# Substitutions in a nanobody designed against ribosomal protein bS18

Target, bacterial small ribosomal subunit protein bS18: MKLKMSSRLLKKKARRTAQTQKRNCKFCSSEQVRESLDYKNVNLLKGFITERGKILPARISGTCAKHQRVLSTEIKNARIMALLPFTSGQLA

Starting nanobody (VHH), numbered sequentially along the chain: QVQLVESGGGVVQPGRSLRLSCAASGFTFSIFDMGWYRQAPGKQRELVARISDDGSTTNYADSVKGRFTISRDNSKNTMYLQMNSLKPEDTAVYYCAASLDYDDEIYPLHWGQGTQVTVSS

In silico complex, binder last:
Amino acid sequence: MKLKMSSRLLKKKARRTAQTQKRNCKFCSSEQVRESLDYKNVNLLKGFITERGKILPARISGTCAKHQRVLSTEIKNARIMALLPFTSGQLA
Amino acid sequence: QVQLVESGGGVVQPGRSLRLSCAASGFTFSIFDMGWYRQAPGKQRELVARISDDGSTTNYADSVKGRFTISRDNSKNTMYLQMNSLKPEDTAVYYCAASLDYDDEIYPLHWGQGTQVTVSS
């Protein structure tokens, strides 16, 4: 059985300082990871989406605001290019 | 598809050793912080050990310090748990788990299916 993120955990993670956020951001902490952030790098992008295909919130992944914006753009580009799924939701 | 597969479990006598492996696929393993968790019958799943994405930081539950060693080989997309001096209280299903934030070891994003470790005389 897979664990789901609780609302308490989400609130706790949202209280991190900006300094702690930068230390935990995978794109701030590694130039190699930052340079590989591209819509064609499906294996990298898959780590930042849920089972349902939703982009993980920055507070969950530790991604800083700057890189979250870039990441979201690359994931959306990958969806348009049919390399990643759109979200699997219920009826619209 | 993100997948984590544990192996290396079994039945052993107290005082013996086992080495667990967790093979990862379908994602870039090297950016994930990893952990081993265990769940004994009737108990909640608990953290055993965790290791940062580059392997530079490790942390252990007090009950396993000095006996268990977590490691990873990012070139093989694999994490390991070396379990020495095993005790009957180490009996549990062992799970590997992946997260994007080292502080997230309590609530990882991806889980394996588990491997049984039984320590009995």

All structures, and all effects of substitutions on binding, were computed rather than measured.

## 1. I31F/T57Y

The I31F/T57Y variant ranked far worse than the starting design, which remained the current lead. In CDR1, I31 had rested against target V33, L44 and F48 and formed a backbone hydrogen bond with target K26, whereas T57 in CDR2 had no stable contact. The variant could not be placed reliably on the target. A phenyl ring may fit that hydrophobic patch poorly, although the substitutions were not separated.

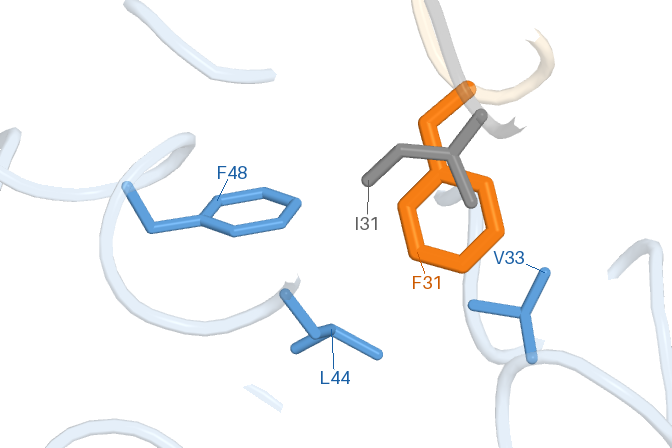
Binder I31F, with the old side chain in gray, the new one in orange, and target V33, L44 and F48 in blue. Only one of the repeated predictions is pictured each time, with dashes for its possible hydrogen bonds; the text counts only contacts that most of the models share.

## 2. D101G/L109V

With D101G/L109V in CDR3, the modelled interface improved, and this variant became the current lead. Binder D101 had formed a salt bridge with target R16, whereas glycine only grazed target N24 and S61. The shorter V109 preserved the contact with target L56. As the pose shifted, binder H110 gained a hydrogen bond to the target G47 backbone, while binder I31 and Y107 lost target L44 and M5, respectively. Smaller side chains may have let the loop settle more favorably.

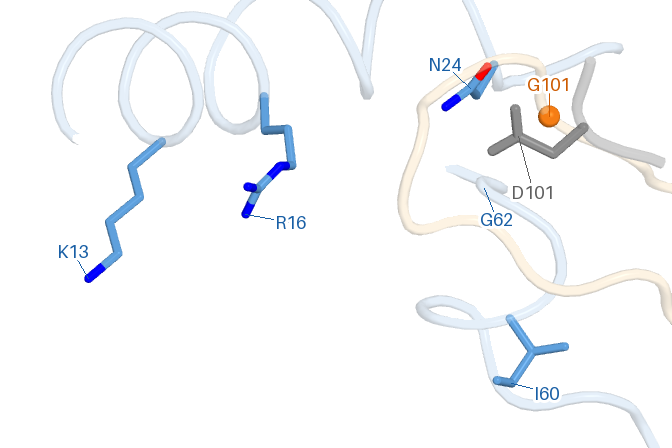
Binder D101G with target K13, R16, N24, I60 and G62.

## 3. T28H/Y102Q

T28H/Y102Q was expected to be a stronger binder and was carried forward. In CDR1, H28 kept the main-chain hydrogen bond with target N43 but lay against target L44 instead of bonding to its backbone. In CDR3, the slimmer, more flexible Q102 met target N24 more fully than tyrosine had. The binder moved, losing the salt bridge from its D33 to target K26 and gaining a main-chain hydrogen bond from its G101 to target I60, a possible source of the improvement.

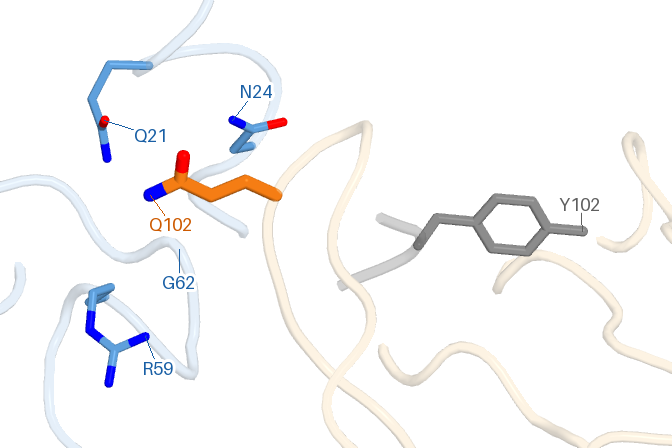
Binder Y102Q with target Q21, N24, R59 and G62, the old binder superimposed on the new pose.

## 4. F27L/G101Q

The modelled interface deteriorated with F27L/G101Q, and neither substitution was kept. In CDR1, L27 lost the backbone hydrogen bond that F27 had made with target N43. Binder Q101 bonded to the backbone of target R59 and I60, replacing glycine's main-chain pairing with I60. The pose changed, and binder Q102 lost its packing against target N24. The new bonds apparently did not offset these losses.

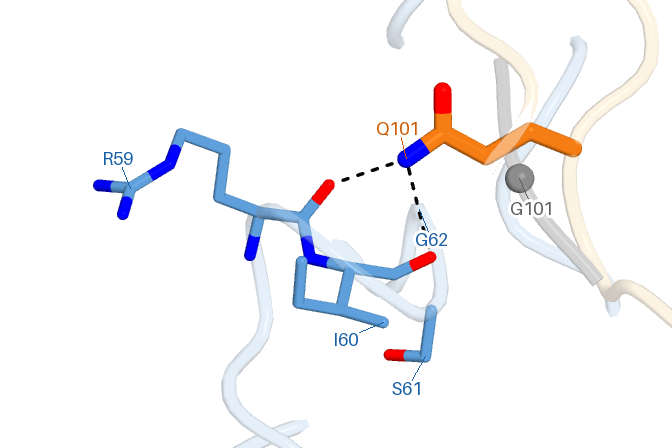
Binder G101Q beside target R59, I60, S61 and G62.

## 5. H28T/D54S

H28T/D54S ranked better and became the current lead. The restored binder T28 bonded to the target L44 backbone again, while retaining the packing on L44 and the main-chain bond to target N43. Threonine, with both a hydroxyl and a methyl group, seems suited to this dual role. Position 54 in CDR2 had no persistent contact before or after, though removing its charge may have mattered. Elsewhere, binder R45 reached target M1, and binder L100 left target K26.

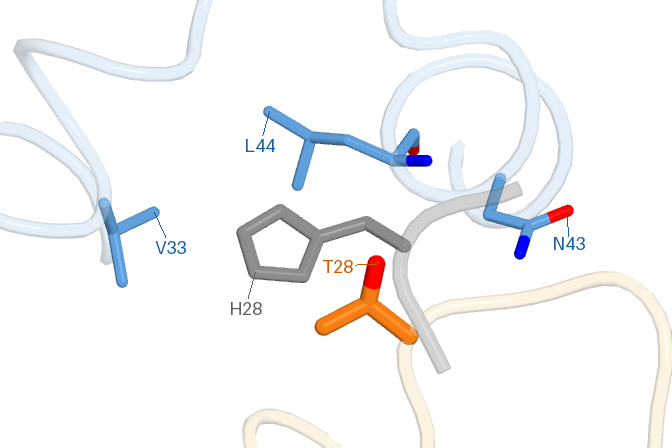
Binder H28T with target V33, N43 and L44.

## 6. T28D/Y107M

Predicted to be a weaker binder, T28D/Y107M was set aside. Binder D28 kept the main-chain bond with target N43 and leaned on that residue, but lost both interactions with target L44. A charged aspartate cannot donate a hydrogen bond as threonine does. In CDR3, M107 scarcely reached target I60, against which tyrosine had rested. The shifted pose exchanged other contacts too, and a restored salt bridge from binder D33 to target K26 evidently did not compensate.

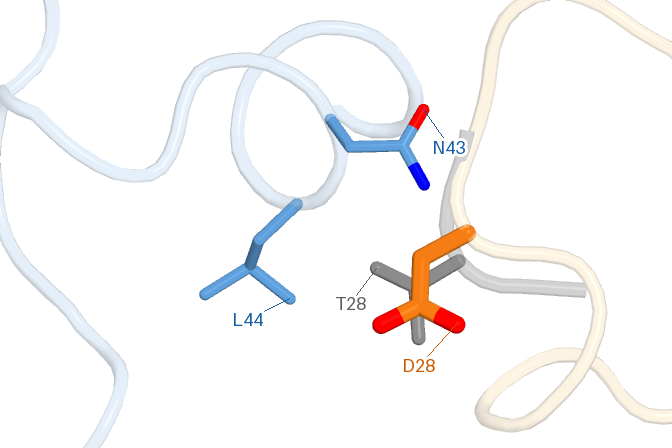
Binder T28D next to target N43 and L44.

## 7. Q102Y/V109L

Q102Y/V109L, which restored two starting CDR3 residues, ranked far below the current lead and was discarded. Binder Q102 had contacted target N24, and binder V109 target L56, but the variant yielded no dependable pose. The larger side chains, accommodated in the starting design, may no longer have fitted the repositioned loop.

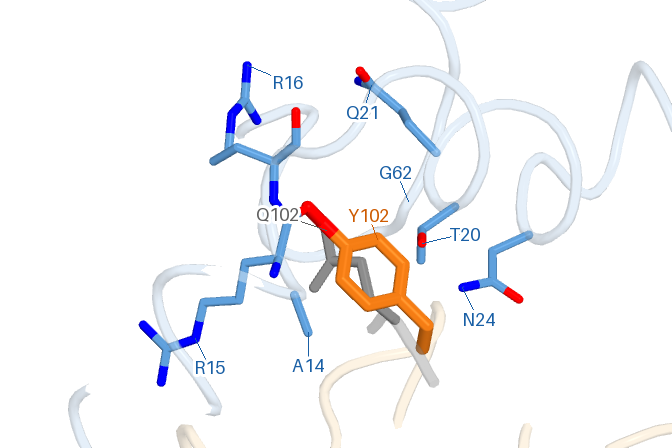
Binder Q102Y with target residues including R16, T20, Q21 and N24.

## 8. Q102Y/V109I

Q102Y/V109I also ranked far worse and was dropped. No trustworthy model showed what became of the contacts with target N24 and L56. Isoleucine shares valine's β-branching, yet did not rescue the design. This suggested that the shared Y102 was unfavorable, although both variants also enlarged binder position 109.

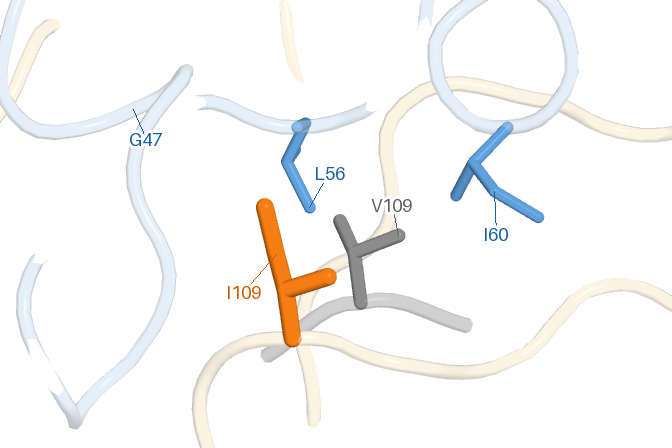
Binder V109I with target G47, L56 and I60.

## 9. G26R/E105K

G26R/E105K improved the modelled interface and became the current lead. In CDR1, R26 only brushed target N43 and K46, as glycine had. In CDR3, K105 lost glutamate's marginal contact with target R16. These contacts did not explain the gain, which may have come from the altered pose: binder L100 regained target K26 and binder D103 met target T20, while framework Y37 and R45 released target L3 and M1.

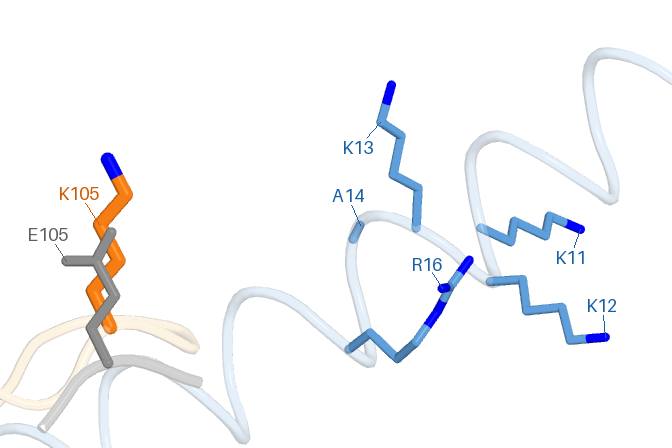
Binder E105K with target K11, K12, K13, A14 and R16.

## 10. F32S/L100T

F32S/L100T was expected to bind much more weakly and was not retained. F32 in CDR1 had covered target G47, and L100 in CDR3 had nestled against target K26, F48 and S61. The variant's placement was uncertain. Small polar side chains probably removed too much hydrophobic packing, though the cost of each was unresolved.

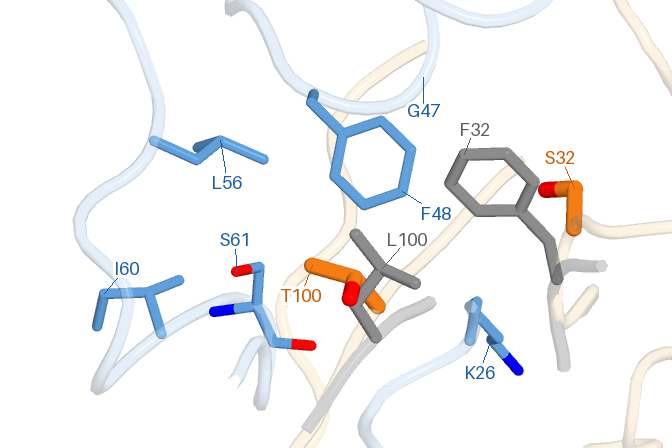
Binder L100T and F32S with target K26, G47, F48, L56, I60 and S61.

## 11. F27N/Q102Y

With F27N/Q102Y, the modelled interface deteriorated sharply, leaving the current lead unchanged. Binder F27 had lightly touched target N43 and G47, whereas asparagine grazed only N43. Binder Q102 by now lay against target R59, and tyrosine exchanged this for a faint contact with target N24. In the shifted pose, binder I31 gained target L44, but binder D103 and Y107 lost target T20 and I60. This again suggested that tyrosine unsettled CDR3.

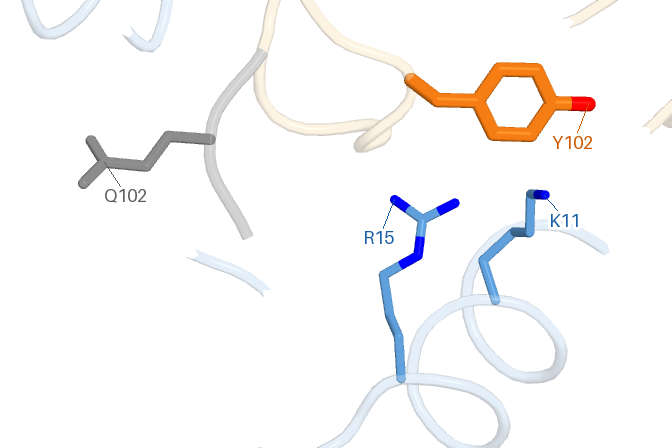
Binder Q102Y with target K11 and R15, the old binder overlaid on the new pose.

## 12. R26G/G101D

The double reversion R26G/G101D ranked worse and was not adopted. Binder position 26 kept its glancing contacts with target N43 and K46. Binder D101 lost glycine's main-chain bond to target I60 and merely skimmed target N24, without recovering the original salt bridge. Binder L100 also parted from target K26. The contacts pointed to position 101 as the likelier cause.

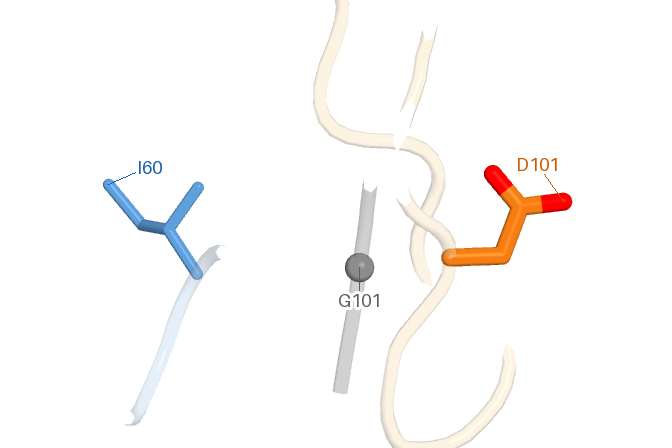
Binder G101D beside target I60.

## 13. I31Y/Q102T

A much weaker binder was predicted for I31Y/Q102T, so the current lead stood. Binder Y31 kept the backbone bond to target K26, contacted target V33 and L44, and hydrogen-bonded to target S36, but lost isoleucine's contact with target F48. Binder T28 also lost its packing against target L44. The shorter binder T102 only grazed target N24, R59 and G62. Packing against F48 and R59 may have been worth more than the added contacts.

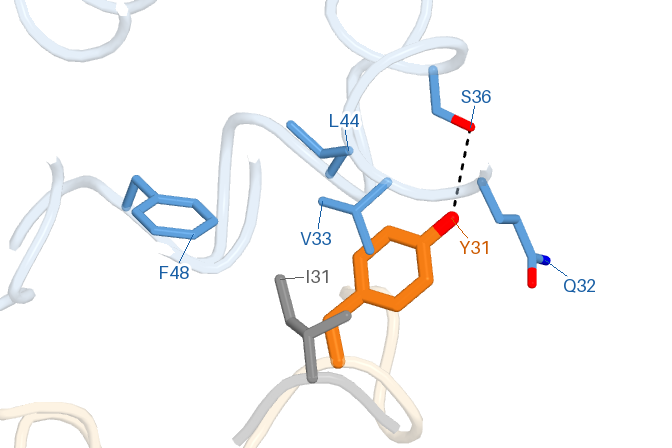
Binder I31Y among target Q32, V33, S36, L44 and F48.

## 14. G101F/H110T

G101F/H110T in CDR3 ranked far worse and was rejected. Binder F101 lay against target N24 and G62 but lacked the main-chain bond to target I60. Binder T110 lost both histidine's hydrogen bond and its packing at target G47, and binder T28 no longer rested on target L44. Added aromatic surface appeared to be a poor exchange for bonds to the target backbone.

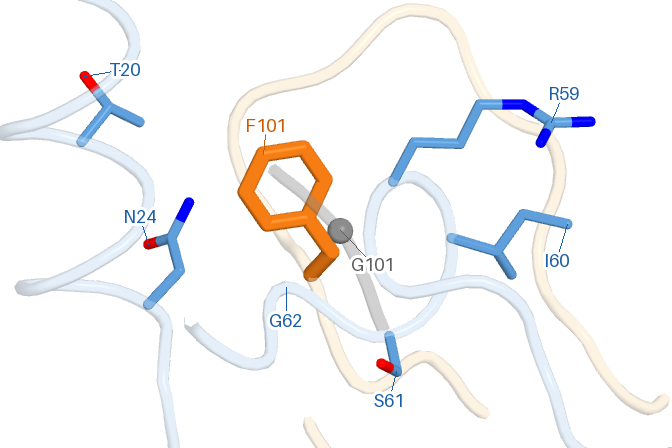
Binder G101F with target T20, N24, R59, I60, S61 and G62.

## 15. F27Y/I31D

F27Y/I31D in CDR1 fell far below the current lead in rank and was not kept. Binder F27 had been peripheral, whereas binder I31 had bonded to target K26 and contacted target F48. No reliable complex emerged. The cost of desolvating a carboxylate beside a hydrophobic patch was a plausible cause, although F27Y may have contributed.

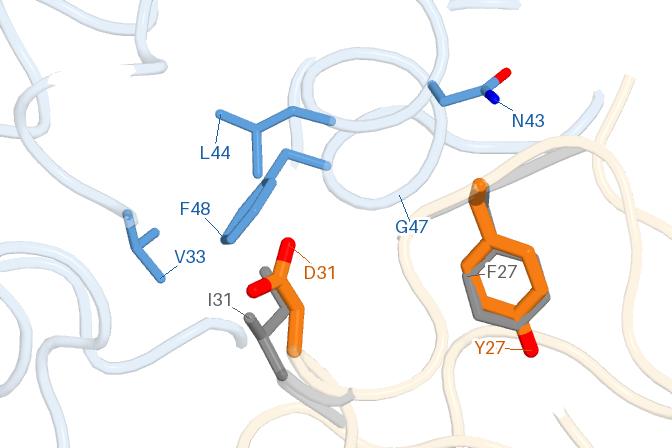
Binder I31D and F27Y with target V33, N43, L44, G47 and F48, the variant superimposed on the earlier design's pose.

## 16. I31E/V109Y

I31E/V109Y was expected to be a far weaker binder and did not replace the current lead. Binder I31 and V109 had made nonpolar contacts with target F48 and L56, respectively, and the variant had no well-defined binding mode. Charge at the first site, bulk at the second, or both could have been responsible.

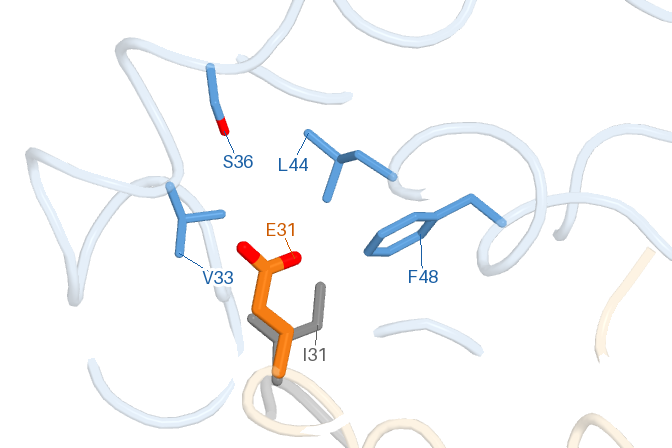
Binder I31E with target V33, S36, L44 and F48, the variant overlaid on the earlier design's pose.

## Final design and predicted preferences

Variant 9 was the best overall, carrying G26R/D54S/D101G/Y102Q/E105K/L109V relative to the start. It ranked far better than the starting design, and its interface was predicted with moderate confidence.

Final sequence: QVQLVESGGGVVQPGRSLRLSCAASRFTFSIFDMGWYRQAPGKQRELVARISDSGSTTNYADSVKGRFTISRDNSKNTMYLQMNSLKPEDTAVYYCAASLGQDDKIYPVHWGQGTQVTVSS

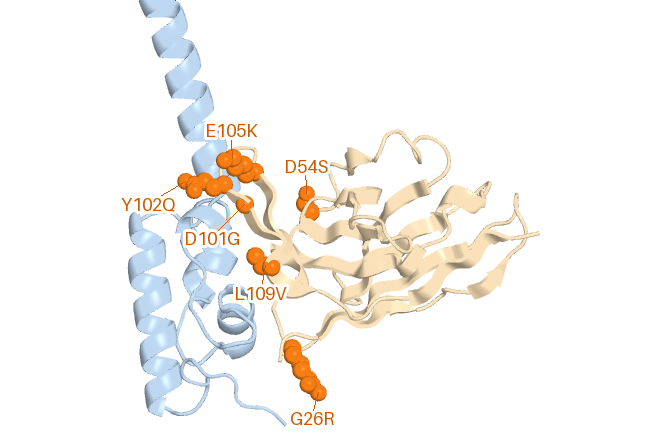
The whole final complex, with the target in pale blue, the binder in pale orange, and side chains that differ from the start as orange spheres.

Because substitutions came in pairs, preferences at single positions remained inferences. The predictions favored hydrogen bonds to the target backbone, from binder T28 to target N43 and L44, binder G101 to target I60, and binder H110 to target G47. Around these, they favored hydrophobic packing: aliphatic binder I31 and L100 on target F48, compact binder V109 on target L56, and aromatic binder F32 and Y107 on target G47 and I60. A flexible polar binder Q102 against target R59 and a salt bridge from binder D53 to target K26 completed the main contacts.

In the binder, the predictions argued against aromatic or acidic residues at 31, aspartate at 28, small polar residues at 32 and 100, and tyrosine or threonine at 102. They also disfavored enlarging G101 or V109. New side-chain contacts did not appear to repay the loss of the hydrogen bonds to the target's main chain.